# Editing an antibody Fv against a Sphingomonas acyl carrier protein

The target was acyl carrier protein from an unclassified Sphingomonas: MIARQWLEESTVSILGCDPAKVTDSAELERDLGADSLDFLEIFMTAEDHFKIEIADDELTSVKSFGQAVALIESKVAPE

The starting Fv, with heavy (HC) and light (LC) chains each numbered sequentially, was: VH: EVQLVESGGGLVQPGGSLRLSCAASGFSISKRAIHWVRQAPGKGLEWVASIFLWVDDISYADSVKGRFTISADTSKNTAYLQMNSLRAEDTAVYYCARGMFGHRSGGRTFFEYWGQGTLVTVSS VL: DIQMTQSPSSLSASVGDRVTITCRASQSIDNLLAWYQQKPGKAPKLLIYSASTLQSGVPSRFSGSRSGTDFTLTISSLQPEDFATYYCQQGYSTPYTFGQGTKVEIK

Modelled complex:
Amino acid sequence: MIARQWLEESTVSILGCDPAKVTDSAELERDLGADSLDFLEIFMTAEDHFKIEIADDELTSVKSFGQAVALIESKVAPE
Amino acid sequence: EVQLVESGGGLVQPGGSLRLSCAASGFSISKRAIHWVRQAPGKGLEWVASIFLWVDDISYADSVKGRFTISADTSKNTAYLQMNSLRAEDTAVYYCARGMFGHRSGGRTFFEYWGQGTLVTVSS
Amino acid sequence: DIQMTQSPSSLSASVGDRVTITCRASQSIDNLLAWYQQKPGKAPKLLIYSASTLQSGVPSRFSGSRSGTDFTLTISSLQPEDFATYYCQQGYSTPYTFGQGTKVEIK
């Protein structure tokens, strides 16, 4: 819940995208315009903010904003 | 906790070689930029080289191009600086630093975590 | 290459003083400037990044500002632990370059 709001705001800030387009099914690259460095920035800033560690294979499996939220939430609120 | 530990410094004659190591913990060097920054005794800071494996980006200061090679081994989570054809002006404390992610413009970095440094002395 | 001209090269101040250090870039670097503190025998410590953003754990008496290509580090009330050398650094493009440093000494 708190992680989702923070991640939404961070994604909009990094990508400069329309907040209304940041839906669970929106793909970061295809739909929101993230390139490889944008993608990494979204997750590495989250890693630093939440004090979590994201493995390379976990990161490369994420395509959509909803998947990104689920990954971050699994690290900060395990259950 | 993020840590960087340099090693491999020492005394070397002009024209000699050394390899410095930067052992990282608390993060993966595959996803973060690693830099070498040096400081000659009593002098200011000079950026030397950077590696950012995620996009295969390596860069060098003009003063070391062709003589120094930065590399990384992700299996050991360690970056290296191979220093060849060493000169007296290469005498310095060499710091390893982790780059901070900036905003959406390429090429930006700041050095948010630093190691303790390792001394390289190039003297006859 | 982007030159960073830092002034003054040294200053003497007393505890409680307001200290101002300036740094000028030789071309536009947007807000892509950092300030570092270094004490003798220690690695530099990041204080401020993106011209004005305070790094986590850095006391609020430190602040940074920008006017065009001129950047300022201010210490609002100097403390005993603030006697150190300060460097600016541009993160806009390689080669990343530092100012020559400002040594802040006890008056």
């Amino acid at each position: 819940m708190i992680a989702r709001q923070w991640l939404e705001e961070s994604t909009v800030s990094i990508l400069g995208c329309d907040p209304a387009k940041v839906t669970d099914s929106a793909e970061l690259e295809r739909d929101l315009g993230a390139d490889s460095l944008d993608f990494l920035e979204i997750f590495m800033t989250a890693e630093d903010h939440f004090k979590i560690e994201i493995a390379d294979d976990e990161l490369t499996s994420v395509k959509s904003f909803g998947q990104a939220v689920a990954l971050i939430e699994s690290k900060v609120a395990p259950e | 906790e993020v840590q960087l530990v340099e090693s491999g410094g020492g005394l070397v004659q002009p024209g000699g070689s050394l390899r410095l190591s930067c052992a990282a913990s608390g993060f993966s060097i595959s996803k973060r930029a690693i830099h070498w920054v040096r400081q000659a005794p009593g002098k200011g800071l000079e950026w030397v080289a950077s590696i950012f494996l995620w996009v295969d980006d390596i860069s060098y200061a003009d003063s070391v191009k062709g003589r120094f090679t930065i590399s990384a081994d992700t299996s050991k989570n360690t970056a290296y600086l191979q220093m060849n054809s060493l000169r007296a002006e290469d005498t310095a404390v060499y710091y390893c630093a982790r780059g901070m992610f900036g905003h959406r413009s390429g090429g930006r970095t700041f050095f948010e975590y630093w190691g303790q440094g390792t001394l390289v002395t190039v003297s006859s | 290459d982007i030159q960073m001209t830092q002034s003054p090269s040294s200053l003497s101040a007393s505890v409680g003083d307001r200290v101002t250090i300036t740094c000028r870039a030789s071309q536009s670097i947007d807000n892509l400037l950092a300030w570092y503190q270094q004490k003798p025998g220690k690695a530099p410590k990041l204080l401020i990044y993106s011209a004005s953003t305070l790094q986590s754990g850095v006391p609020s008496r430190f602040s940074g500002s920008r006017s065009g290509t001129d950047f300022t580090l201010t210490i609002s009330s100097l403390q005993p632990e603030d006697f150190a050398t300060y460097y600016c650094q541009q993160g806009y493009s390689t080669p990343y370059t530092f100012g020559q440093g400002t040594k802040v000494e006890i008056k």

All structures and binding changes below were predicted by computer, and none was measured in the lab.

## 1. HC Arg98 and Phe101

Computationally, the binder carrying glutamate in place of HC Arg98 and tyrosine in place of HC Phe101 bound far less favorably than the starting baseline. Arg98 had formed a salt bridge with target Asp48, while Phe101 had rested against target Leu40, Glu41 and Met44. The candidate had no reliable pose. Charge repulsion was a plausible cause, though the added hydroxyl could also have mattered.

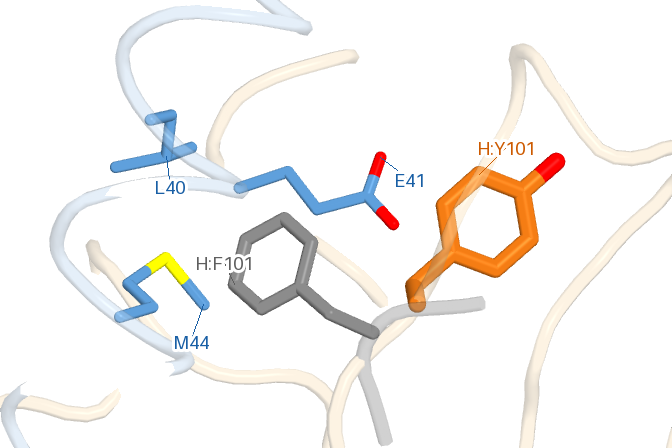
Tyrosine (orange, new) in place of HC Phe101 (gray, old), with target Leu40, Glu41 and Met44 in blue. The close-ups each come from a single predicted structure, whose polar contacts are dashed; a bond that most other predictions lack is treated as absent in the text.

## 2. HC Ser30 and Arg98

When aspartate in place of HC Ser30 and tryptophan in place of HC Arg98 were modeled, the complex was greatly destabilized. Ser30 had hydrogen-bonded to target Asp56. The new geometry was uncertain, but both edits looked electrostatically costly: one put an acid near Asp56, and the other removed a positive partner of target Asp48.

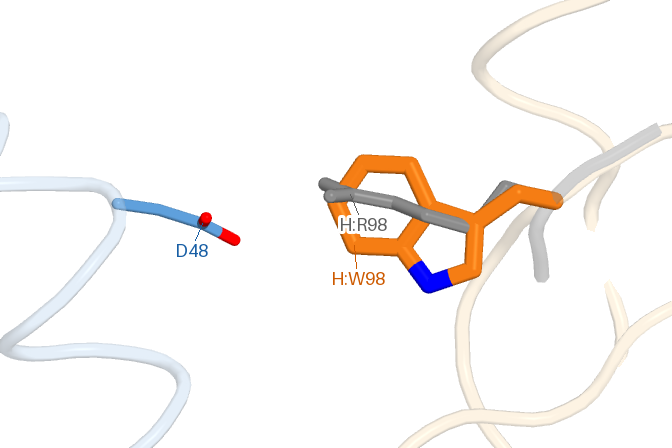
Tryptophan in place of HC Arg98, overlaid on the earlier pose beside target Asp48.

## 3. HC Arg32 and Arg104

With tyrosine in place of HC Arg32 and glutamate in place of HC Arg104, the binder was predicted to bind more loosely. Arg32 had paired with target Glu47 and Asp48, leaned on Met44 and hydrogen-bonded to its backbone. Arg104 had only grazed target Glu41. No dependable pose emerged, but shedding positive charge probably suited this acidic surface poorly.

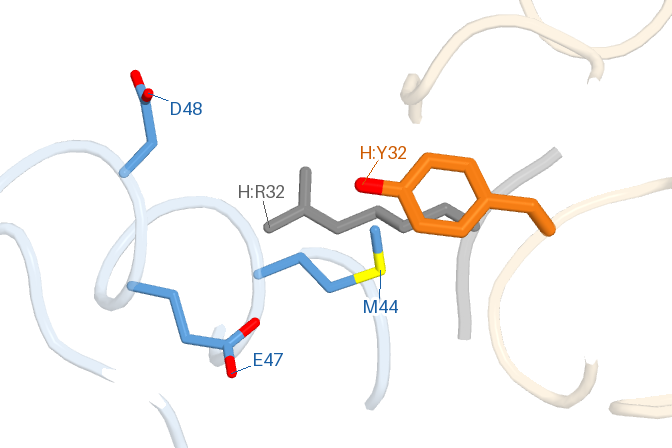
Tyrosine in place of HC Arg32, with target Met44, Glu47 and Asp48.

## 4. HC Phe27 and Phe101

Computationally, the candidate with leucine in place of HC Phe27 and tryptophan in place of HC Phe101 bound less favorably than the baseline. Phe27 had just brushed target Glu53, whereas Phe101 had lain directly against a target helix. The larger indole may have crowded that spot, but the uncertain structure and paired edits left this unresolved.

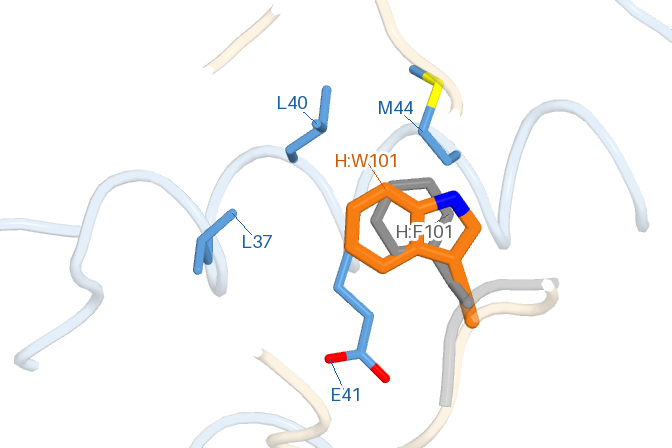
Tryptophan in place of HC Phe101, with target Leu37, Leu40, Glu41 and Met44.

## 5. HC Lys31 and His103

When arginine was modeled in place of both HC Lys31 and HC His103, the complex's stability was essentially unaffected. Lys31 had lain against target Leu40, Met44 and Asp56, with a salt bridge to Asp56 and a hydrogen bond to the Ile54 backbone. Arg31 kept most of this and added a bridge to target Glu47.

His103 had scarcely reached target Glu41, while Arg103 paired with target Asp38 and Glu41 and hydrogen-bonded to the Ile14 backbone. However, HC Arg32 lost its hold on target Met44 and Glu47, perhaps cancelling the gains. The starting design remained the baseline.

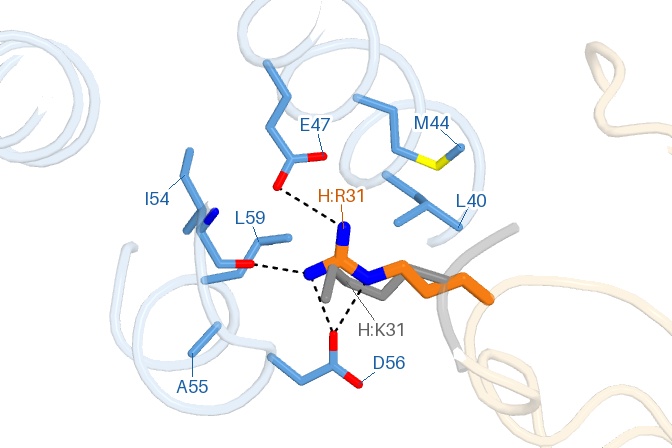
Arginine in place of HC Lys31, with target residues including Leu40, Met44, Glu47, Ile54 and Asp56.

## 6. HC Phe27 and Arg98

With proline in place of HC Phe27 and glutamine in place of HC Arg98, predicted binding was looser. The candidate could not be placed with confidence. Neutral glutamine could not have reproduced the salt bridge to target Asp48, and proline may have distorted CDR-H1.

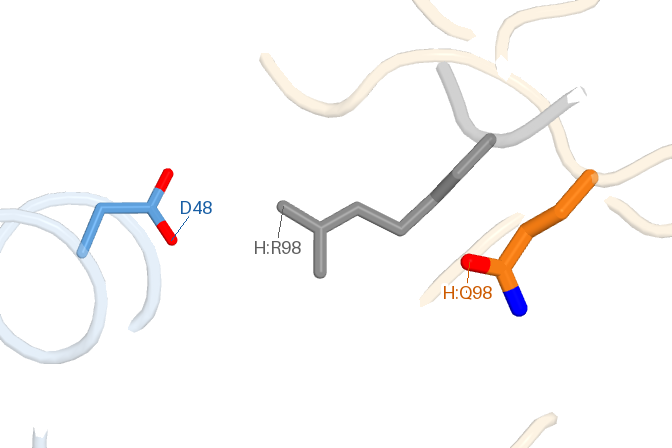
Glutamine in place of HC Arg98, with target Asp48.

## 7. HC Ser105 and Thr109

Computationally, the binder carrying glycine in place of HC Ser105 and leucine in place of HC Thr109 bound more favorably than the baseline. Neither position touched the target consistently before or after, so their contacts did not explain this. Elsewhere, the HC Gly102 backbone gained a hydrogen bond to target Glu41, and HC Val55 lost contact with target Leu37. CDR-H3 may have settled into a more suitable shape. Both edits were carried forward.

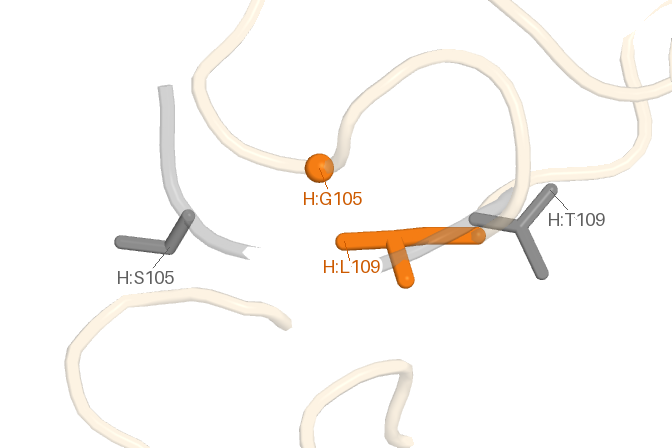
Glycine in place of HC Ser105 and leucine in place of HC Thr109, with the old binder overlaid on the new pose and no target residue close enough to draw.

## 8. HC Ser28 and Phe52

When arginine in place of HC Ser28 and tyrosine in place of HC Phe52 were modeled, the complex was strongly destabilized. Ser28 had skimmed target Glu53 and Asp56, and arginine merely skimmed Glu53. Phe52 had covered target Leu37 and Leu40, but tyrosine kept only Leu40.

Although HC Val55 regained target Leu37, the hydrogen bonds from HC Trp54 to target Ser36 and from HC Gly102 to target Glu41 disappeared. A hydroxyl on this greasy patch may have shifted the binder, though neither edit was tested alone.

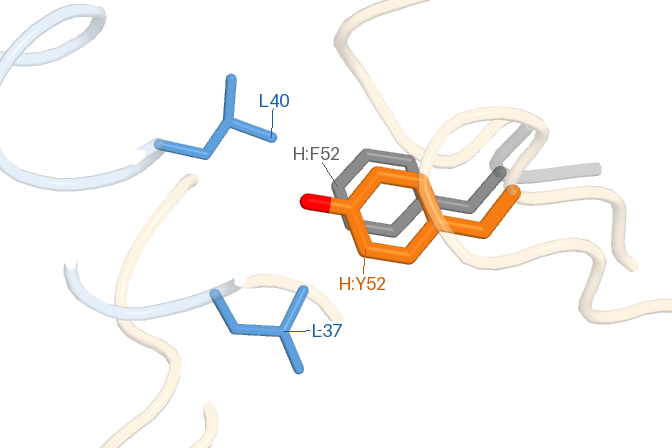
Tyrosine in place of HC Phe52, with target Leu37 and Leu40.

## 9. HC Ser30 and Trp54

With lysine in place of HC Ser30 and isoleucine in place of HC Trp54, the binder was expected to bind far more loosely. Trp54 had hydrogen-bonded to target Ser36 and pressed against Leu40 and Leu59. Isoleucine offered neither a side-chain donor nor a broad ring, and Ser30's bond to target Asp56 was also at stake. Without a trustworthy pose, both explanations remained tentative.

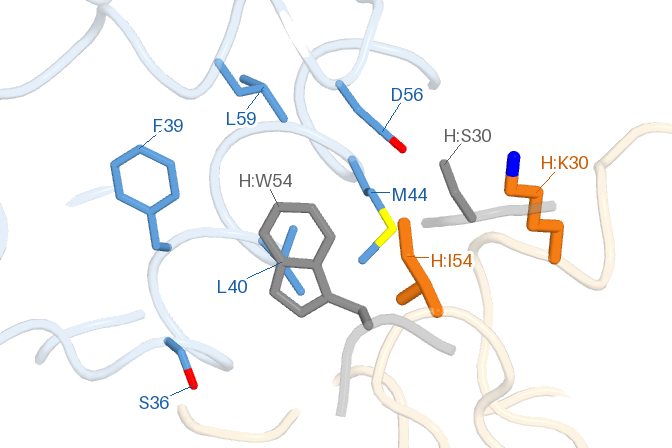
Isoleucine in place of HC Trp54 and lysine in place of HC Ser30, with target residues including Ser36, Leu40, Asp56 and Leu59.

## 10. HC Gly102 and His103

Computationally, the candidate with serine in place of HC Gly102 and glycine in place of HC His103 bound comparably to the baseline. The backbone hydrogen bond to target Glu41 moved from position 102 to 103, apparently an even trade. Neither edit was kept.

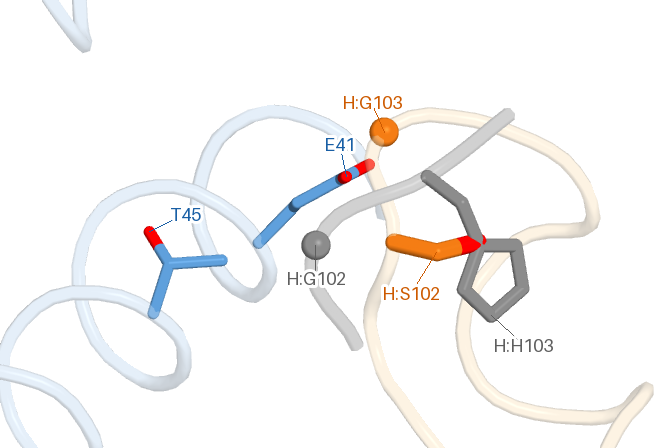
Serine in place of HC Gly102 and glycine in place of HC His103, with target Glu41 and Thr45.

## 11. HC Lys31 and His103

When serine in place of HC Lys31 and arginine in place of HC His103 were modeled, the complex was severely destabilized. Its geometry was unresolved. Since Arg103 had been tolerated in candidate 5, albeit on an earlier baseline, suspicion fell on serine, which was probably too short to cover target Leu40 and Met44.

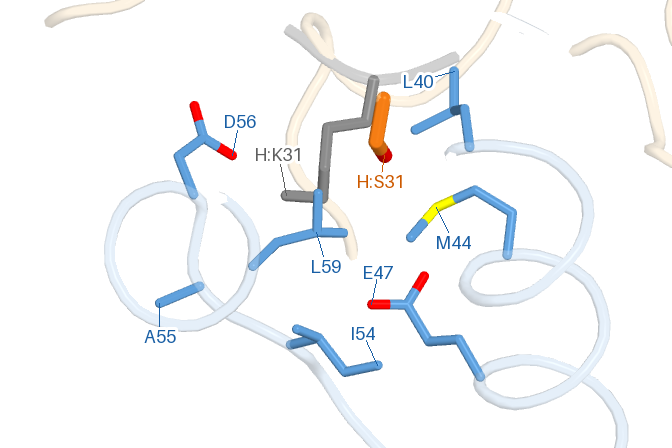
Serine in place of HC Lys31, overlaid on the earlier pose near target Leu40, Met44, Ile54 and Asp56.

## 12. HC Lys31 and Arg98

With isoleucine in place of HC Lys31 and lysine in place of HC Arg98, predicted binding was much weaker. No clear pose showed why. Lysine preserved the charge at 98 but may have lacked arginine's reach toward target Asp48. Alternatively, isoleucine, branched close to the backbone, may have fitted poorly against target Leu40 and Met44.

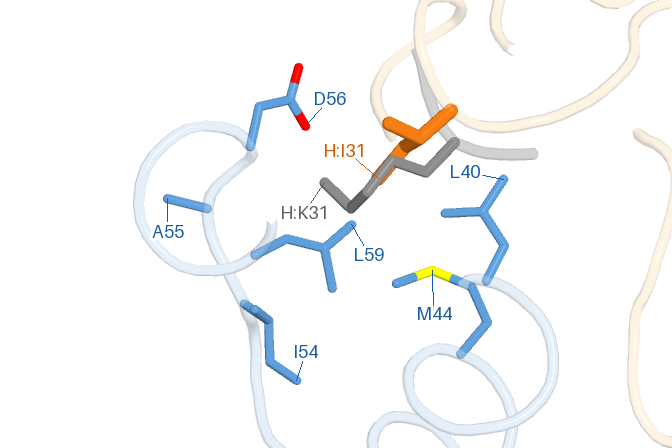
Isoleucine in place of HC Lys31, with target residues including Leu40, Met44, Asp56 and Leu59.

## 13. HC Ser28 and Arg104

Computationally, the binder carrying histidine in place of HC Ser28 and serine in place of HC Arg104 bound more favorably than the baseline. Where Ser28 had made glancing contacts, histidine hydrogen-bonded to target Glu53 and nestled against Glu53 and Ala55. Position 104 had no stable contact either way, and HC Trp54 lost target Leu59. The added grip on the target loop may have helped, as may an indirect effect of Ser104. Both edits entered the baseline.

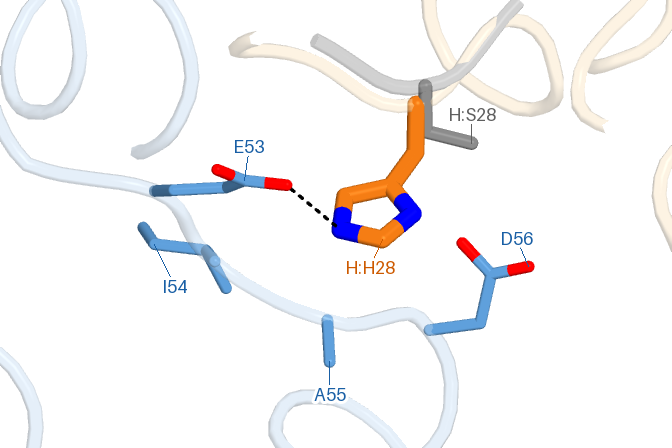
Histidine in place of HC Ser28, with target Glu53, Ile54, Ala55 and Asp56.

## 14. HC His28 and Phe52

When serine in place of HC His28 and leucine in place of HC Phe52 were modeled, the complex was greatly destabilized. The candidate gave up both the histidine beside target Glu53 and the ring over target Leu37 and Leu40. Leucine may have covered that patch inadequately, but the pose was too uncertain to tell.

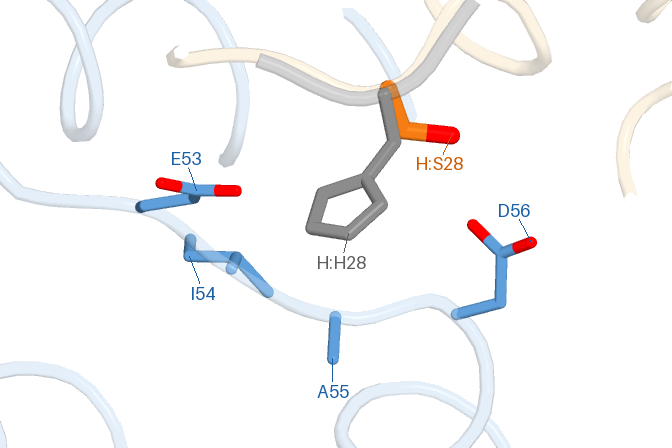
Serine in place of HC His28, overlaid on the earlier pose beside target Glu53 through Asp56.

## 15. HC His28 and Phe52

With asparagine in place of HC His28 and valine in place of HC Phe52, the binder was predicted to hold the target far more loosely. Again there was no reliable arrangement. Valine, smaller still than leucine, plausibly left target Leu37 and Leu40 uncovered, although asparagine's share was unknown.

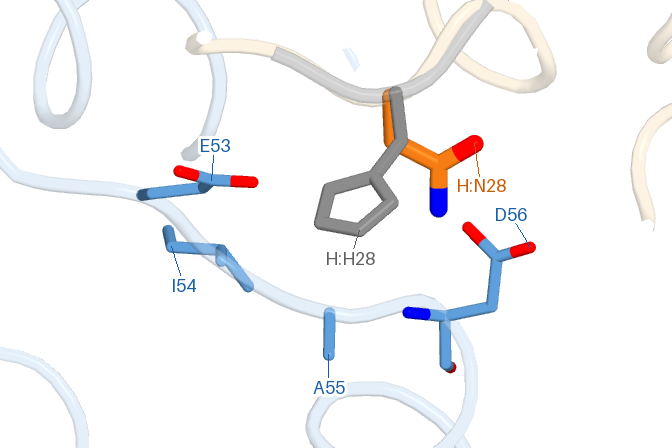
Asparagine in place of HC His28, overlaid on the earlier pose beside target Glu53 through Asp56.

## 16. HC His28 and Lys31

Computationally, the candidate with serine in place of HC His28 and leucine in place of HC Lys31 bound more favorably than the baseline. Ser28 lost the hydrogen bond to target Glu53 and only brushed Ile54 and Asp56. Leu31 surrendered lysine's salt bridge and hydrogen bond, but sat against target Leu40, Met44, Asp56 and Leu59.

Leucine probably filled this largely hydrophobic site without the cost of burying a charge, though its effect was not isolated. The tolerance of Ser28 also pointed to Leu52 as the likelier problem in candidate 14. Ser28 and Leu31 were both kept.

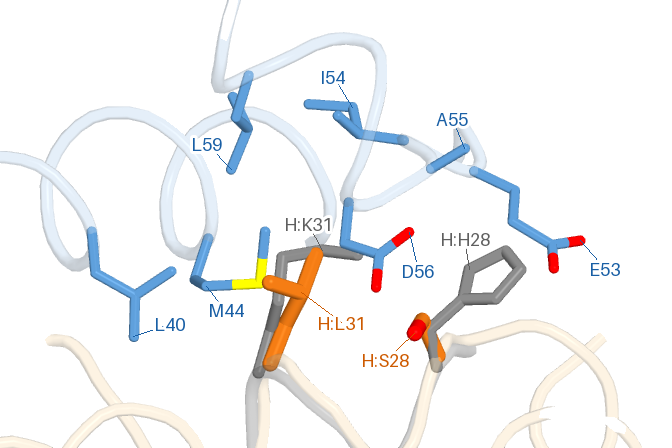
Leucine in place of HC Lys31 and serine in place of HC His28, with target residues including Leu40, Met44, Glu53, Asp56 and Leu59.

## 17. HC Arg32 and Arg98

When glycine in place of HC Arg32 and tyrosine in place of HC Arg98 were modeled, the complex was severely destabilized. No convincing pose remained, plausibly because target Glu47 and Asp48 had lost their salt-bridge partners. The baseline was retained.

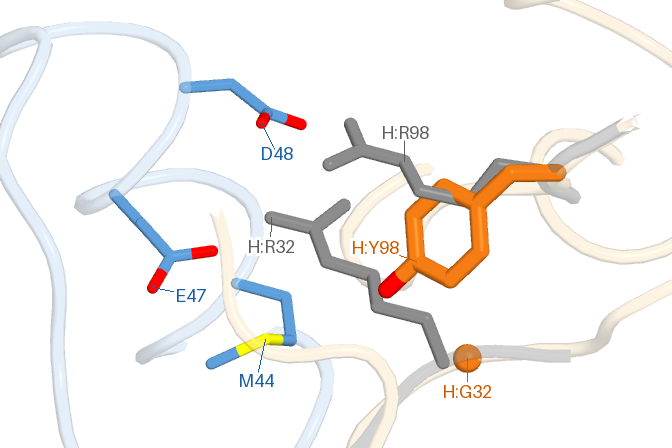
Glycine in place of HC Arg32 and tyrosine in place of HC Arg98, overlaid on the earlier pose with target Met44, Glu47 and Asp48.

## What the predictions favored

Candidate 16 was the best design, with far better predicted binding than the start: VH: EVQLVESGGGLVQPGGSLRLSCAASGFSISLRAIHWVRQAPGKGLEWVASIFLWVDDISYADSVKGRFTISADTSKNTAYLQMNSLRAEDTAVYYCARGMFGHSGGGRLFFEYWGQGTLVTVSS VL: DIQMTQSPSSLSASVGDRVTITCRASQSIDNLLAWYQQKPGKAPKLLIYSASTLQSGVPSRFSGSRSGTDFTLTISSLQPEDFATYYCQQGYSTPYTFGQGTKVEIK

It differed from the start by HC Leu31, Ser104, Gly105 and Leu109, with the LC unchanged.

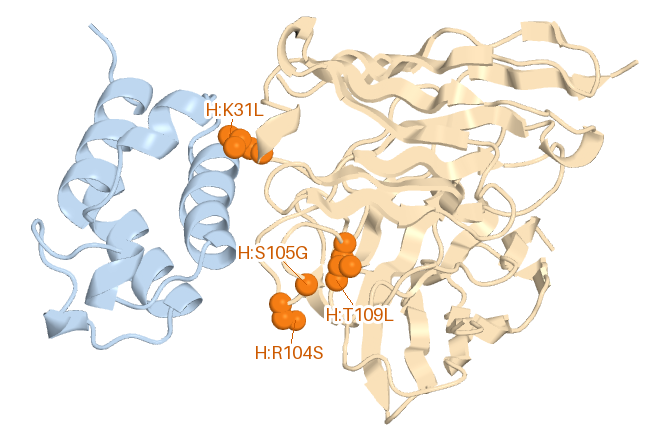
The whole final complex, with the target pale blue, the binder pale orange and side chains that differ from the start as orange spheres.

The HC carried this confidently modeled interface. Over target Leu37, Leu40, Met44 and Leu59, the predictions favored hydrophobic side chains: leucine at HC 31, phenylalanine at HC 52 and 101, and tryptophan at HC 54, which also reached target Phe39 and hydrogen-bonded to Ser36.

Around that core, they favored partners for the target's acids: HC Arg32 for Glu47 and Asp48, HC Arg98 for Asp48, HC Ser30 for Asp56, and the backbone of HC 102 and 103 for Glu41. HC 28 accepted serine or histidine, and HC Gly105 with Leu109 helped without steady contact.

Because edits came in pairs, the warnings were inferences. The predictions argued against replacing HC Arg32, Arg98 or Trp54, shrinking or hydroxylating Phe52, enlarging Phe101, putting a charge at HC 30, or shortening HC 31 to serine. Extra salt bridges were no guarantee of improvement, and the favored binder combined close hydrophobic packing with its existing arginine anchors.